Side-chain changes in a minibinder against a DUF4286 protein

The target was a DUF4286 domain-containing protein from Bacteroidota, possibly a single domain of it. Its site lay mainly on a beta sheet and the adjoining loops.

Target sequence: MSKILYNVTVKIDHDVHEDWLRWMRRVHIPAIMETGMFIEHRISRLLGTDESDGFTYSIQYLSPNMTTYQLYQEKHAYLLQKDHQDRYKGKFVAFRTLMKVL

Starting binder, 93 residues: MEGLTYRIFEKDGKLHFKARRKGKNYELILKPNGGDVDLLFVGEFDEDISLMDVFSLIYELLKVFRSDLKAEGKDDKAELVEKAMEKVEKVMR

At the start, the binder's fourth strand paired with the target backbone at Arg96 and Leu98, while its two helices covered the sheet around target Thr9 and Phe95. All structures and outcomes here are model predictions, and none was measured experimentally.

1. The first candidate had lysine in place of Leu39, a fourth-strand residue that lay against target Phe95 and paired its backbone with Arg96. The modelled interface deteriorated sharply relative to the start. Lysine still met Phe95 and hydrogen-bonded to the target's Ala94 backbone, but the Arg96 pairing disappeared. A charge was probably costly beside this nonpolar patch.

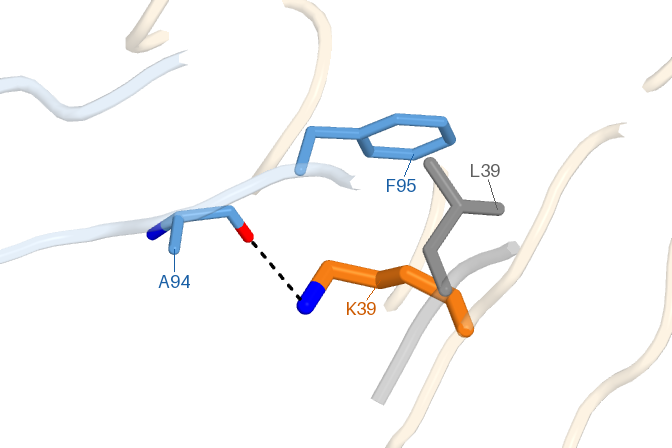
Lysine (orange) in place of binder Leu39 (gray), with target Ala94 and Phe95 (blue). In every panel, a dashed line is a polar contact in that particular model; the text follows the consensus of the predictions, so the two can differ.

2. Binder Phe41 paired with the backbone of target Arg96 and Leu98 and rested on Thr97. With proline in its place, the candidate underperformed in silico. Proline touched target Phe95 and Thr97 and kept the Leu98 bond, but lost the one to Arg96. Its lack of an amide hydrogen likely disrupted the strand pairing.

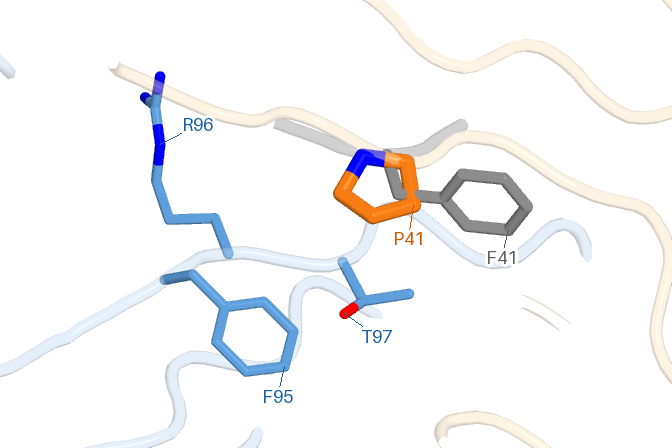
Proline in place of binder Phe41, with target Phe95, Arg96 and Thr97.

3. In the first helix, valine stood in place of Ile58, which grazed target Phe95 and Thr97. The modelled interface deteriorated. Valine made no lasting contact with the target, perhaps because it was too short to reach the sheet.

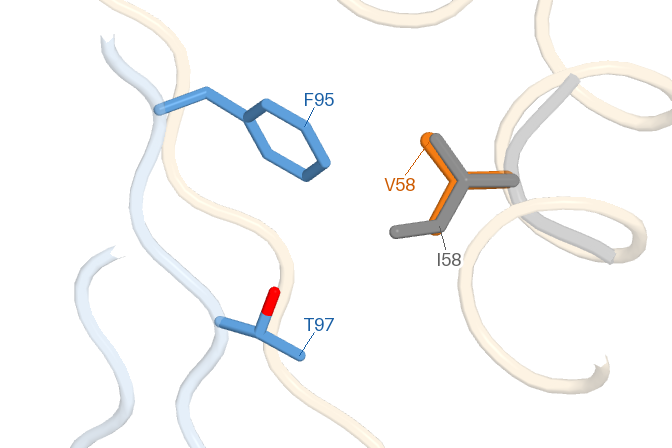
Valine in place of binder Ile58, with target Phe95 and Thr97.

4. The same helix received glutamate in place of Leu51, which had leaned on target Asn7. This candidate underperformed the running best in silico. Glutamate exchanged that contact for a hydrogen bond to target Ser58, which probably did not repay the cost of partly burying a charge.

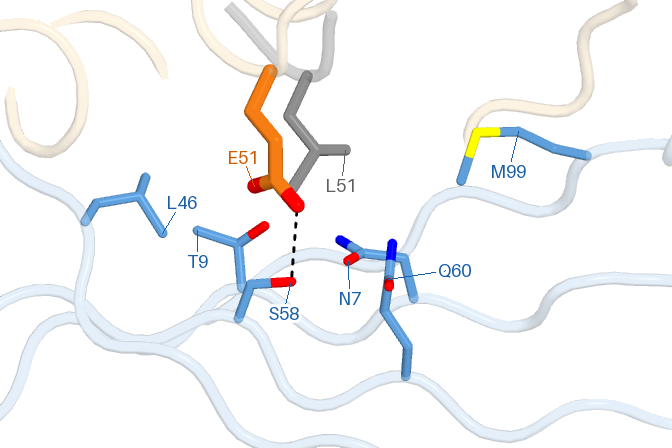
Glutamate in place of binder Leu51, with target residues including Asn7 and Ser58.

5. Next came arginine in place of Lys24, a third-strand residue without a consistent target partner. The modelled interface improved, and this candidate became the running best. Arginine only brushed target Leu102, but binder Gly43 gained a backbone hydrogen bond with target Lys100. The benefit may have been indirect, through longer strand pairing.

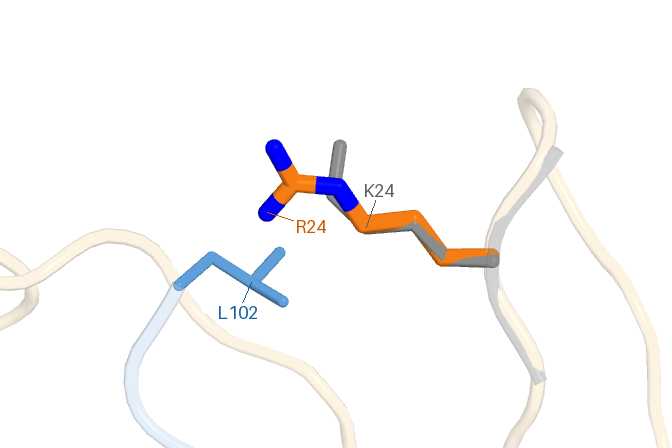
Arginine in place of binder Lys24, with target Leu102.

6. In the second helix, arginine went in place of Lys90, whose backbone hydrogen-bonded to target Lys11. The candidate performed about as well as the running best in silico and was set aside. Arginine kept that bond, formed salt bridges with target Asp13 and Asp53, and touched target Val93, which binder Lys87 no longer reached. Exposed salt bridges compete with water, which may explain the lack of gain.

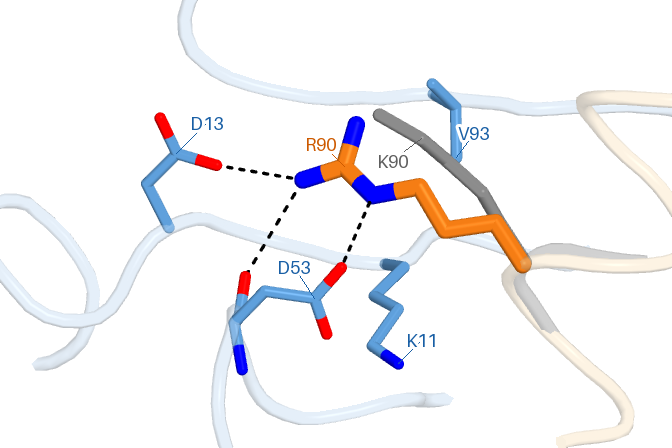
Arginine in place of binder Lys90, with target Lys11, Asp13, Asp53 and Val93.

7. The pairing strand took phenylalanine in place of Val42, which sat against target Leu98. A large deterioration of the modelled interface followed. The ring reached target Met66 and Lys100 as well as Leu98, while binder Leu40 lost contact with target Thr97. These contacts did not explain so large a drop.

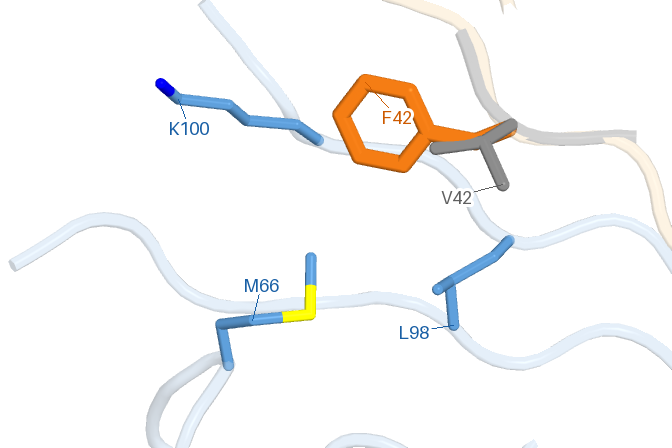
Phenylalanine in place of binder Val42, with target Met66, Leu98 and Lys100.

8. Another candidate had isoleucine in place of Val42, again beside target Leu98. The modelled interface held level, and valine stayed. Isoleucine lay on the same leucine, presumably doing the same job as another beta-branched residue suited to a strand.

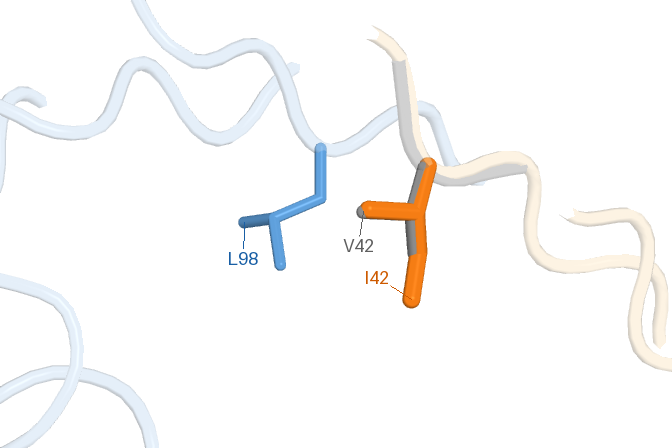
Isoleucine in place of binder Val42, with target Leu98.

9. Tryptophan was tried in place of Leu39, the partner of target Phe95 and Arg96. In silico it roughly matched the running best, so leucine remained. Tryptophan preserved the Phe95 contact and a hydrogen bond to Arg96, suggesting that this position could accommodate bulk that was largely nonpolar.

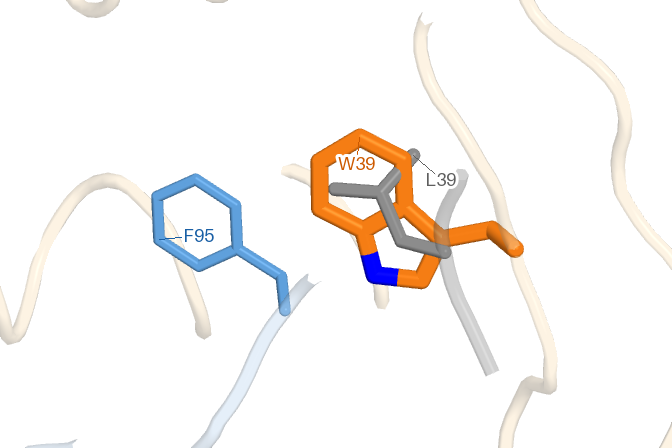
Tryptophan in place of binder Leu39, with target Phe95.

10. With tyrosine in place of Lys90, whose backbone bonded to target Lys11, the candidate outperformed the running best in silico. The change was carried forward alongside binder Arg24. Tyrosine retained the bond and settled against target Lys11, Asp53 and Val93. Its flat ring likely covered the nonpolar parts of these residues better than a flexible, charged chain could.

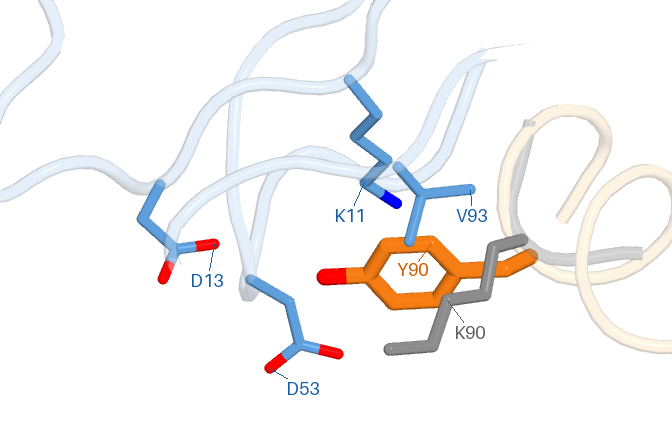
Tyrosine in place of binder Lys90, with target Lys11, Asp13, Asp53 and Val93.

11. Binder Val54, in the first helix, lightly touched target Thr97 and Met99. When tyrosine took its place, the modelled interface deteriorated. The ring found no stable target partner, and binder Leu51 and Phe55 lost their respective contacts with target Asn7 and Leu46. The added bulk may have displaced the helix.

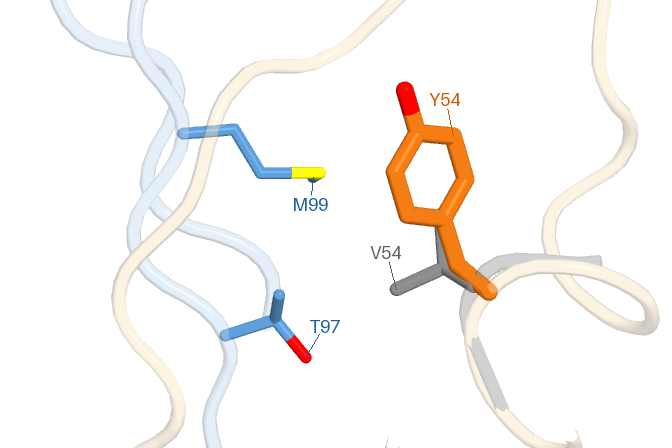
Tyrosine in place of binder Val54, with target Thr97 and Met99.

12. Glutamate went in place of Ile58, at the fringe of target Phe95 and Thr97. This candidate outperformed the running best in silico and replaced it. Glutamate itself only skimmed the same residues, but binder Lys87 regained a hydrogen bond to the target's Ala94 backbone, and binder Val91 met target Thr56. A small shift of the helices was possible, though the glutamate's own contacts offered no explanation.

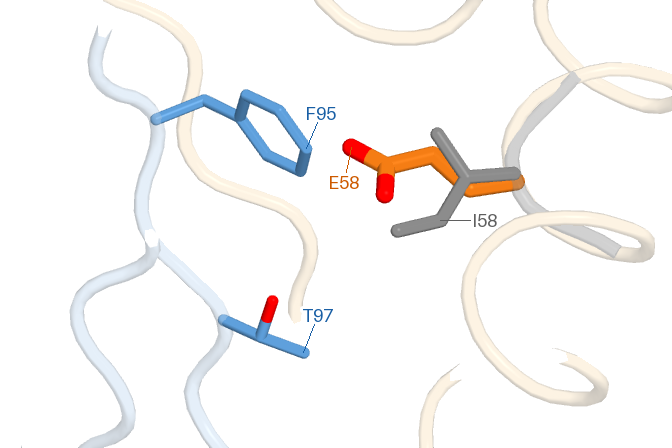
Glutamate in place of binder Ile58, with target Phe95 and Thr97.

13. The second helix carried asparagine in place of Val91, which nestled among target Thr9, Thr56 and Phe95. The modelled interface deteriorated. Asparagine kept those neighbours and added hydrogen bonds to the target backbone at Lys11 and Val93. These probably failed to compensate for removing a polar amide from water.

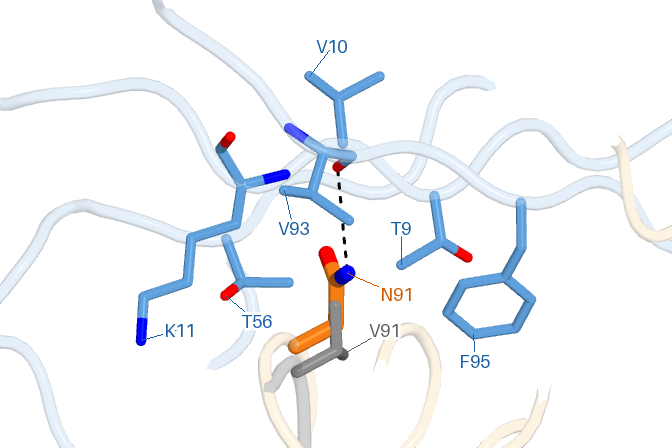
Asparagine in place of binder Val91, with target residues including Thr9, Lys11, Thr56, Val93 and Phe95.

14. Tyrosine in place of Phe41 added a hydroxyl to the residue that paired with target Arg96 and Leu98 and lay on Thr97. The candidate underperformed in silico. Those contacts survived, but binder Glu44 and Val91 parted from target Lys100 and Thr56, respectively. The hydroxyl may have fitted poorly in a space suited to a plain ring.

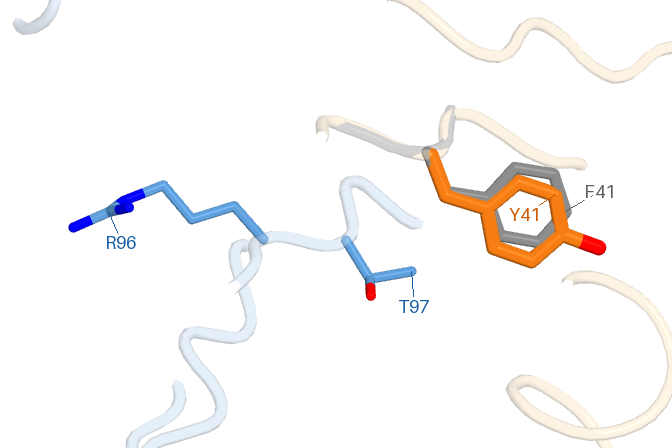
Tyrosine in place of binder Phe41, with target Arg96 and Thr97.

15. Methionine stood in place of Arg24, which by then rested on target Leu102. Performance in silico was essentially unchanged, and arginine was retained. Methionine had no persistent target contact, and the bond between binder Gly43 and target Lys100 was lost. Neither that bond nor the positive charge therefore seemed essential in this design.

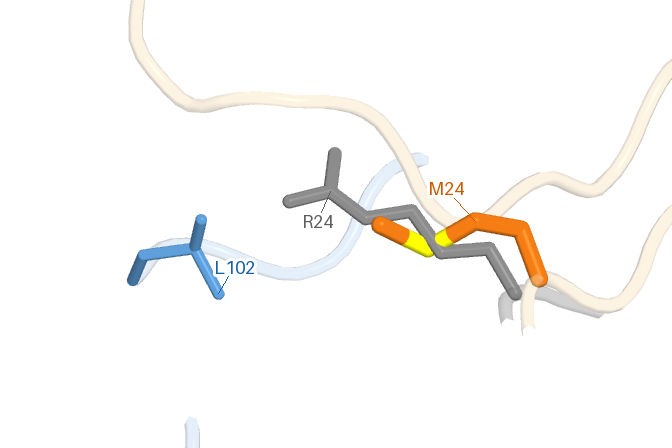
Methionine in place of binder Arg24, with target Leu102.

16. Aspartate was put in place of Phe41, opposite target Arg96, Thr97 and Leu98. Here the modelled interface deteriorated severely. The local backbone bonds and Thr97 contact persisted, but binder Arg24 lost target Leu102, and binder Gly43 and Glu44 lost contacts with target Lys100. A short, charged side chain likely removed nonpolar support for the paired strands.

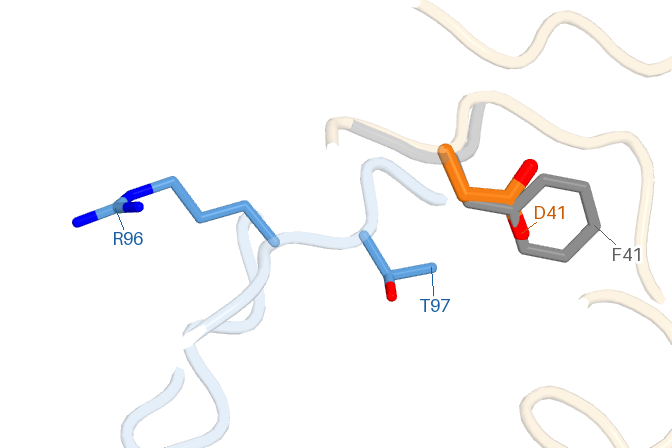
Aspartate in place of binder Phe41, with target Arg96 and Thr97.

17. Near the binder's C terminus, threonine went in place of Met92, which just reached target Thr49. The modelled interface neither improved nor deteriorated appreciably, so methionine stayed. Threonine contacted target Phe95, while binder Val91 shifted its packing from target Thr9 and Thr56 to Lys11 and Val93. Gains and losses apparently balanced.

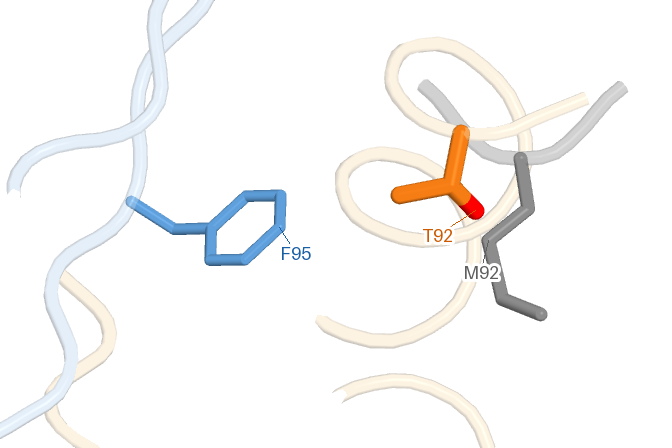
Threonine in place of binder Met92, with target Phe95.

18. A candidate with tyrosine in place of Val42, the neighbour of target Leu98, ran about even with the running best in silico and was not kept. Tyrosine touched target Met66, Leu98 and Lys100, just as phenylalanine had. Its hydroxyl or the intervening changes might have mattered, but the contacts left the difference between the rings unexplained.

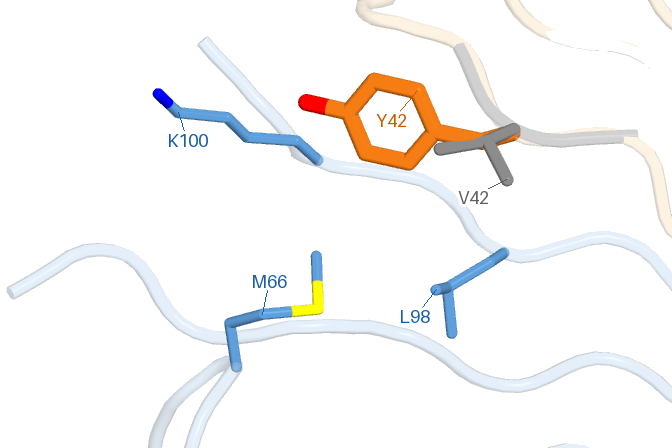
Tyrosine in place of binder Val42, with target Met66, Leu98 and Lys100.

The overall best was candidate 12, which combined arginine in place of Lys24, glutamate in place of Ile58 and tyrosine in place of Lys90. It far outperformed the start in silico, and its interface was predicted with confidence.

Final binder: MEGLTYRIFEKDGKLHFKARRKGRNYELILKPNGGDVDLLFVGEFDEDISLMDVFSLEYELLKVFRSDLKAEGKDDKAELVEKAMEKVEYVMR

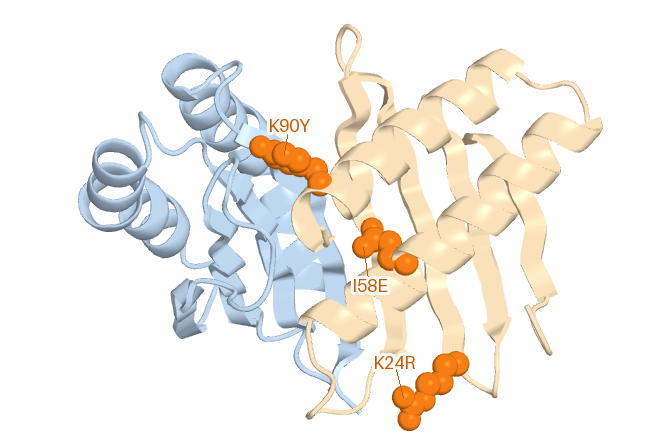
The final complex, with the target pale blue, the binder pale orange and the side chains that differ from the start as orange spheres.

The predictions favored a binder whose residues 39 to 45 paired with the target backbone from Arg96 to Leu102. Along that binder strand, they preferred a nonpolar side chain at 39 against target Phe95, and phenylalanine at 41. Valine or isoleucine sufficed at 42, where aromatic rings brought no gain and phenylalanine a large loss.

On the binder's helices, the predictions favored nonpolar Leu51 and Val91 against the sheet, a small residue at 54, and tyrosine at 90 beside target Lys11, Asp53 and Val93. Binder Phe55 and Val88 also covered target Phe95 but were never varied. At the margins of contact, glutamate did best at binder position 58, and arginine or methionine served at 24. The changes to avoid were proline, tyrosine or aspartate at 41, valine at 58, tyrosine at 54, and charged or polar replacements at 39, 51 and 91, even when they added hydrogen bonds.